Designing a minibinder against the putative DNA-invertase bin3

The target is the putative transposon Tn552 DNA-invertase bin3 from Lachnospiraceae, possibly a single domain of it. Its binding site is a largely helical surface with adjoining loops.

Target sequence: MSKTYGYARVSSKEQHLDRQILRLQEYVEKDQIIVDKQSGATLERPGYQALKGQLGLRAGDVLYICSLDRLSRNKNDLKNEIRWFQEHDVRLMILDLPTSMIQVPKGQEWIIQMVENILIEVLASIAENERNTTRQRQRGNRSRPDER

Starting binder, 92 residues: MTKKEMYQIEAKMYEKLYLKAEKELKDAIDEVGRRGFGRLYRKLMKSFRKIQGLYEFARAEKKAELKAFRMKTVYLLTRTVTKIIRKFLANN

Co-folded model of the target and the binder:
Amino acid sequence: MSKTYGYARVSSKEQHLDRQILRLQEYVEKDQIIVDKQSGATLERPGYQALKGQLGLRAGDVLYICSLDRLSRNKNDLKNEIRWFQEHDVRLMILDLPTSMIQVPKGQEWIIQMVENILIEVLASIAENERNTTRQRQRGNRSRPDER
Amino acid sequence: MTKKEMYQIEAKMYEKLYLKAEKELKDAIDEVGRRGFGRLYRKLMKSFRKIQGLYEFARAEKKAELKAFRMKTVYLLTRTVTKIIRKFLANN
Repeated sequence: MSKTYGYARVSSKEQHLDRQILRLQEYVEKDQIIVDKQSGATLERPGYQALKGQLGLRAGDVLYICSLDRLSRNKNDLKNEIRWFQEHDVRLMILDLPTSMIQVPKGQEWIIQMVENILIEVLASIAENERNTTRQRQRGNRSRPDER
Repeated sequence: MTKKEMYQIEAKMYEKLYLKAEKELKDAIDEVGRRGFGRLYRKLMKSFRKIQGLYEFARAEKKAELKAFRMKTVYLLTRTVTKIIRKFLANN
């Protein structure tokens, strides 16, 4: 049987955890909401890693999060995480992105895959742009010859 | 009002919303090009054409419920992509 989970992530301040849980509880039982509290010194996410582990999310499961930045603020990481959920047949529901929340009629899952592929493509294009700008800046600085 | 008629109205509503959102997305992508991000502009235009293809696929659907679902889907995708691009523009 498929299971539905929630994921919340907060800094050590915890100012927004209660709001995330209240929002997620509209879709997920409280005991199925996994919470990571990060100290200011670490980026480790043991709850998230456990969800992705062998005893966590399985094909057909659903994961609810409030926003993409609960997964990462890095666009390349977001691309990789969306691809991971797609490849493992886990439906990612993002409360702040209504396109992720659409109820999918039976037999129409392929269109959600196409939607996700377009999102991945856009995120990848923006990430590539940052790398190309950095590469161009580095090439210009390192390749400048002695004028005389 | 039948279920079919409700879906037909919903599909028409999302089609109108999509066409407006399509223009807003194109405007955001054009701004990327005007700011000198030519390679990014061309890649985003490829993604834009795929979105337009999804719209045409939705428009061709004969079953009212599926048409409404597909129109809503492409409309919301278009808004999501525009939000991502506008965040890029705000930071660059």

The site centers on a target helix bearing the nonpolar M114, V115, I118, L119, V122 and L123, together with the stretch from L97 to P105. The binder meets it with its second and third helices. All structures and outcomes here are computed predictions, and none comes from an experiment. Each candidate is made from the running best, initially the starting binder.

The first candidate is I51M+T80I. Binder I51, in the second helix, rests against target I118, and binder T80, in the third, against target L97. Predicted affinity is greatly decreased relative to the running best. The variant cannot be placed on the target with confidence, so no contacts explain the loss, and neither change can be blamed alone. Both are discarded.

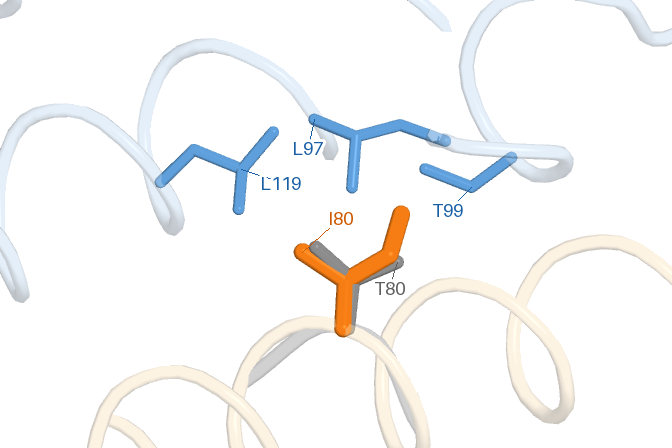
T80I near target L97, T99 and L119, with the variant laid onto the earlier pose, the old side chain gray, the new one orange and target residues blue. In every panel, a dashed line is a polar contact in that particular model; the discussion ignores those that don't recur across predictions.

S47N replaces a second-helix serine that hydrogen-bonds to target E121. As a result, predicted affinity roughly holds. The asparagine instead lies against target I118 and V122, while binder F37 gains contact with target N129 and binder K50 loses its packing against target E121. These shifts may offset one another, and serine stays.

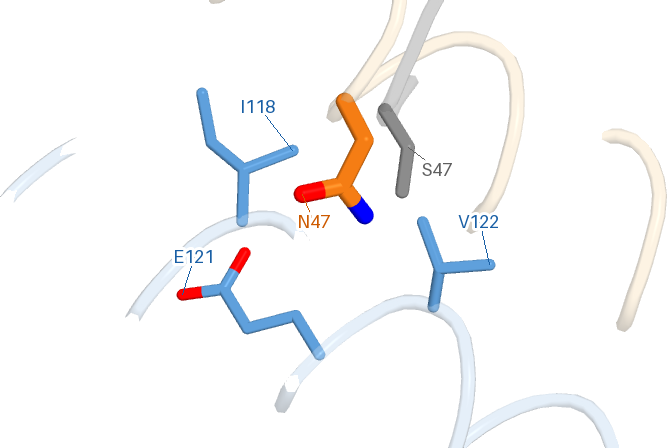
S47N with target I118, E121 and V122.

L54Q alters a second-helix leucine that touches target M114. Judged against the running best, the variant's modelled hold is far looser. The binder adopts a different pose, with the glutamine against target W110. A polar amide probably suits this nonpolar patch poorly, and leucine is retained.

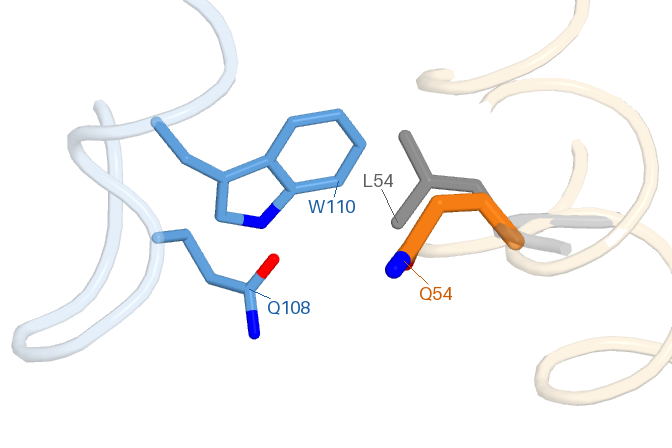
L54Q with target Q108 and W110, the old binder laid onto the new pose.

In G33K+I84F, the first-helix glycine has no steady target contact, and the third-helix isoleucine touches target L123. Carrying both changes, the binder is predicted to bind better than the running best. Its K33 also lacks a steady partner, while F84 reaches target L68, L119, V122 and L123. The larger ring may fill nonpolar space, but neither change is tested alone. Both are carried forward.

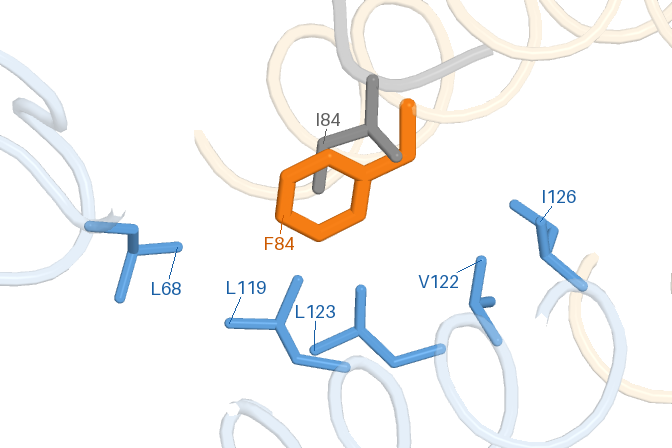
I84F among target L68, L119, V122, L123 and I126.

F84L removes that ring from its place against target L68, L119, V122 and L123. The computed effect on binding is about neutral. Leucine touches only target L123, and binder L77 and T80 lose contact with target L119. The ring's wider reach therefore seems dispensable, and the contacts leave the preceding gain unexplained. The binder keeps F84.

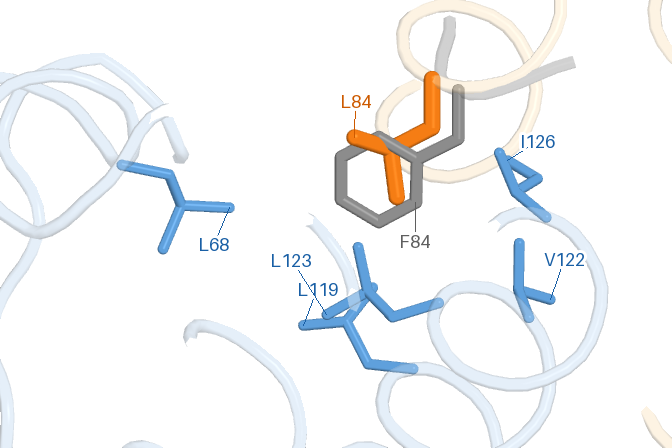
F84L among target L68, L119, V122, L123 and I126.

T80D changes the third-helix threonine, which now sits against target L97 and L119. Given this change, predicted binding rises. Aspartate still touches target L97 and adds hydrogen bonds to the backbone and side chain of target T99, while binder F84 trades target L68 for L97. A short carboxylate can accept bonds from both a backbone amide and a hydroxyl, which likely explains the gain. This candidate becomes the running best.

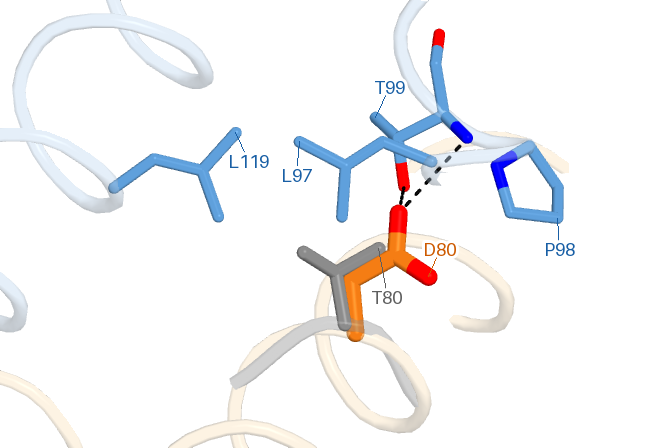
T80D with target L97, P98, T99 and L119.

D80Y replaces the aspartate that touches target L97 and bonds to target T99. Expected affinity is sharply decreased relative to the running best. Tyrosine finds no steady contact. Binder F57 and T73 also part from target W110 and I102 respectively, and the backbone hydrogen bond between binder L76 and target T99 disappears. The ring is probably too bulky for this spot, and aspartate stays.

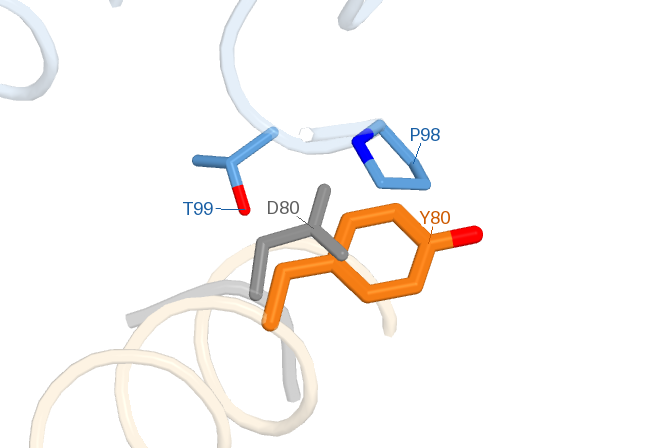
D80Y with target P98 and T99, the old binder laid onto the new pose.

F37I concerns a binder loop residue that leans on target N129. With this change, computed affinity holds about steady. Isoleucine only grazes N129, suggesting that the ring's contact is worth little. The change is not kept.

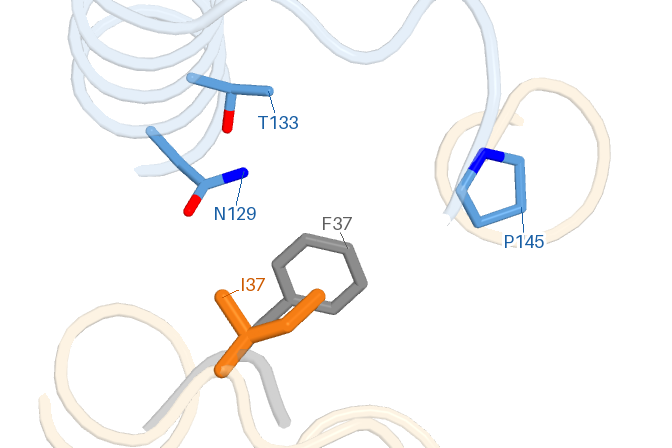
F37I near target N129, T133 and P145.

L77F alters a third-helix leucine that lies against target V115, I118 and L119 and has a backbone hydrogen bond with target T99. Judged against the running best, the variant's predicted hold is firmer. Phenylalanine preserves all of these and also packs against T99. Elsewhere, binder F84 regains target L68 but loses V122, binder L54 loses target I118, and binder F88 loses target I126. Fuller packing between the target helix and T99 plausibly outweighs those losses, and L77F joins the running best.

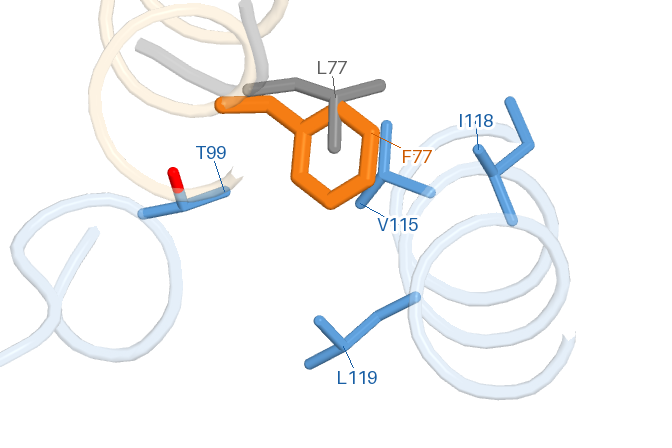
L77F with target T99, V115, I118 and L119.

R42F replaces a second-helix arginine with no steady target partner. Carrying it, the binder is expected to bind much like the running best. Phenylalanine finds no partner either, and binder F37 loses a contact with target R148. The position appears to lie outside the working interface, and arginine remains.

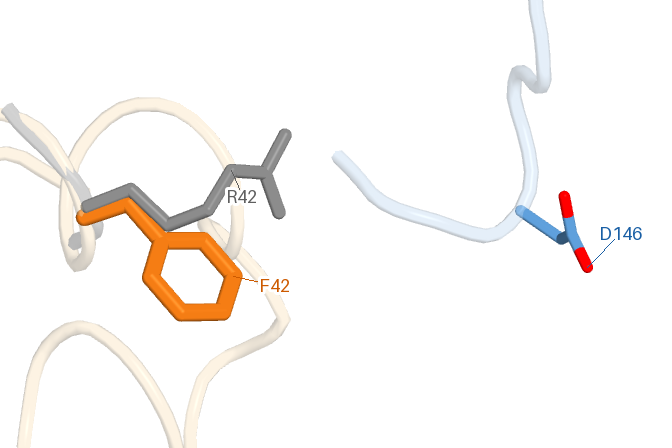
R42F near target D146.

F37M returns to the binder loop, where the ring now touches target N129 and R148. The predicted effect on binding is essentially neutral. Methionine just brushes N129, while binder F88 recovers target I126. The loop contacts are probably minor or compensated, and the running best stands.

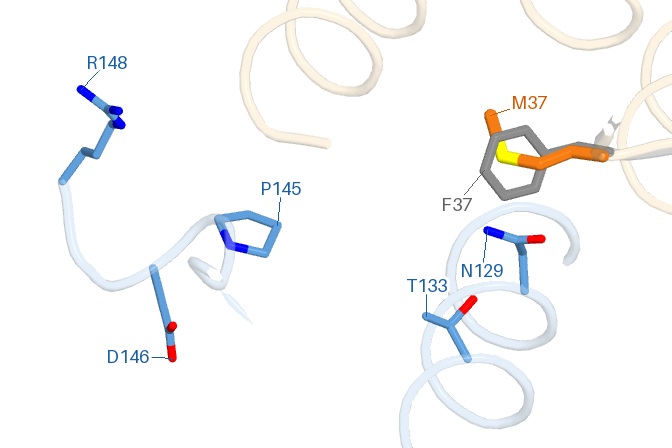
F37M near target N129, T133, P145, D146 and R148.

R39V shortens a second-helix arginine that rests against target R148. Modelled binding stays about level. Valine makes no lasting contact, and binder F37 also loses R148, which suggests that this target loop contributes little. Arginine is retained.

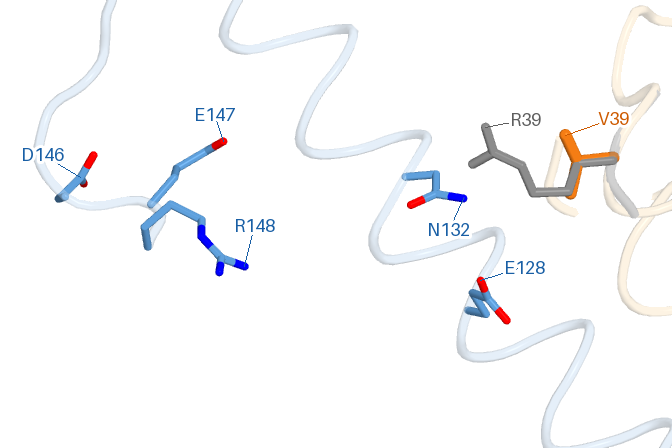
R39V near target E128, N132, D146, E147 and R148.

L54F enlarges the second-helix leucine beside target M114. Predicted affinity roughly matches that of the running best. The ring touches target I111, M114 and V115. Taken with the glutamine result, this suggests that nonpolar character matters here and extra size adds little. Leucine stays.

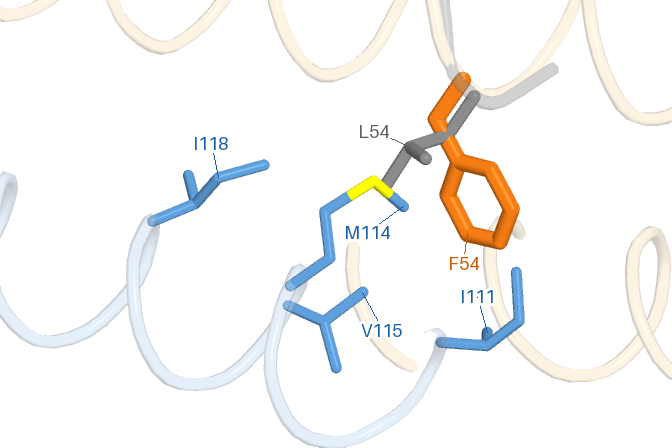
L54F with target I111, M114, V115 and I118.

F37Y adds a hydroxyl to the loop ring that contacts target N129 and R148. As a result, expected affinity is little changed. Tyrosine keeps N129 but not R148, and binder F88 regains target I126. The hydroxyl appears to find no useful partner, and the change is set aside.

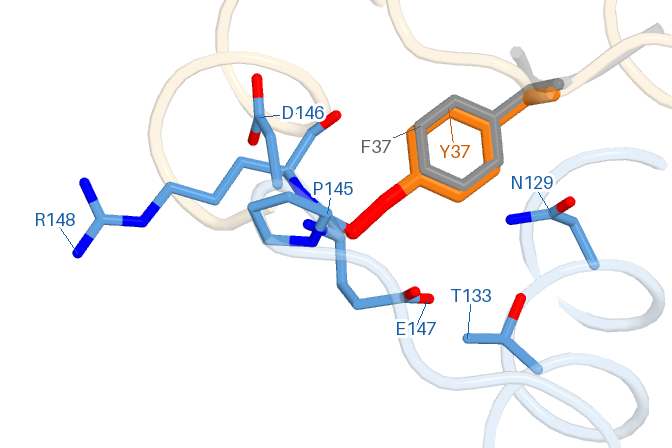
F37Y near target N129, T133 and P145 through R148.

F37L swaps the same ring, against target N129 and R148, for a branched aliphatic chain. The variant's computed hold is neither clearly firmer nor looser than that of the running best. Leucine scarcely reaches N129, and binder F88 again picks up target I126. The position seems tolerant of shape, and phenylalanine remains.

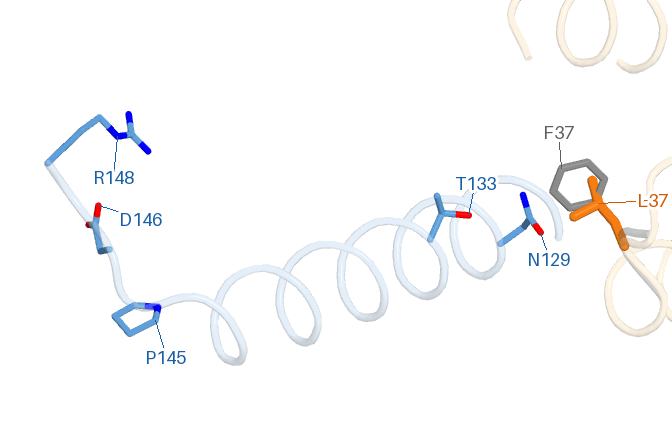
F37L near target N129, T133, P145, D146 and R148.

K87R changes a third-helix lysine in only glancing contact with target D69. Carrying it, the binder is predicted to bind about as well as the running best. Arginine forms no steady contact, and binder F37 loses target R148. Neither basic side chain seems placed for a lasting salt bridge, and lysine stays.

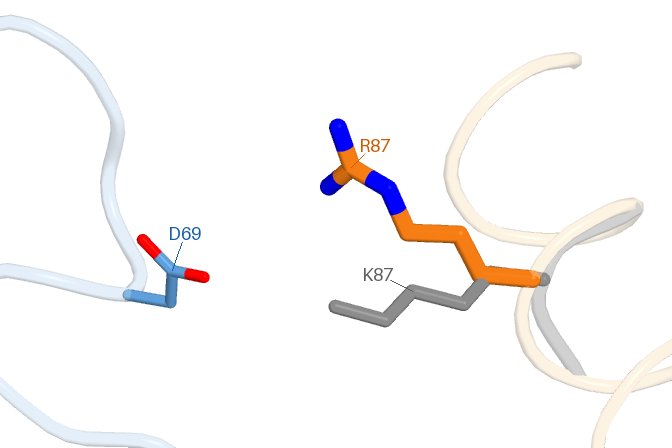
K87R near target D69.

The overall best design is G33K+L77F+T80D+I84F. It is predicted to bind far better than the starting binder, and its interface is modelled with confidence.

Final sequence: MTKKEMYQIEAKMYEKLYLKAEKELKDAIDEVKRRGFGRLYRKLMKSFRKIQGLYEFARAEKKAELKAFRMKTVYLFTRDVTKFIRKFLANN

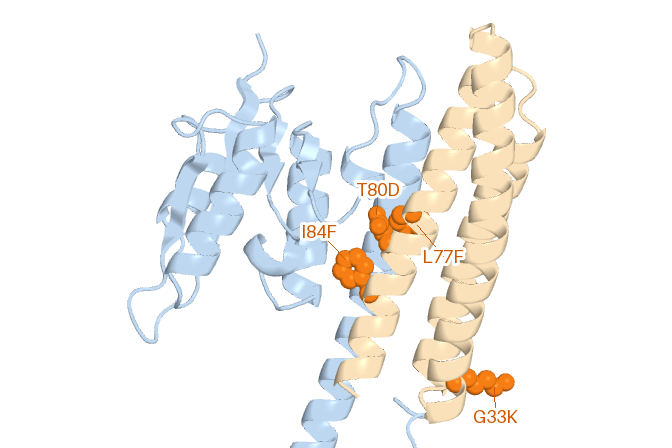
The whole final complex, with the target pale blue, the binder pale orange and side chains that differ from the start as orange spheres.

Against this target, the predictions favor a broad nonpolar face with a few well-placed polar groups. The clearest gains lie on the binder's third helix: phenylalanine at 77, against target T99, V115, I118 and L119, and aspartate at 80, hydrogen-bonded to target T99. Binder positions 54 and 84 accept either leucine or phenylalanine, though the gain first seen with F84 cannot be separated from K33. Around this core, binder F69 covers the target loop near I102, and binder K43 and K50 form salt bridges with target E128 and E121 respectively, although no candidate tests these residues.

The predictions argue against polar glutamine at binder position 54, bulky tyrosine at 80, and the pair I51M+T80I. The changes tried at binder positions 37, 39, 42, 47 and 87 make little difference. What they favor is nonpolar packing along the target helix, with a short hydrogen-bond acceptor facing target T99.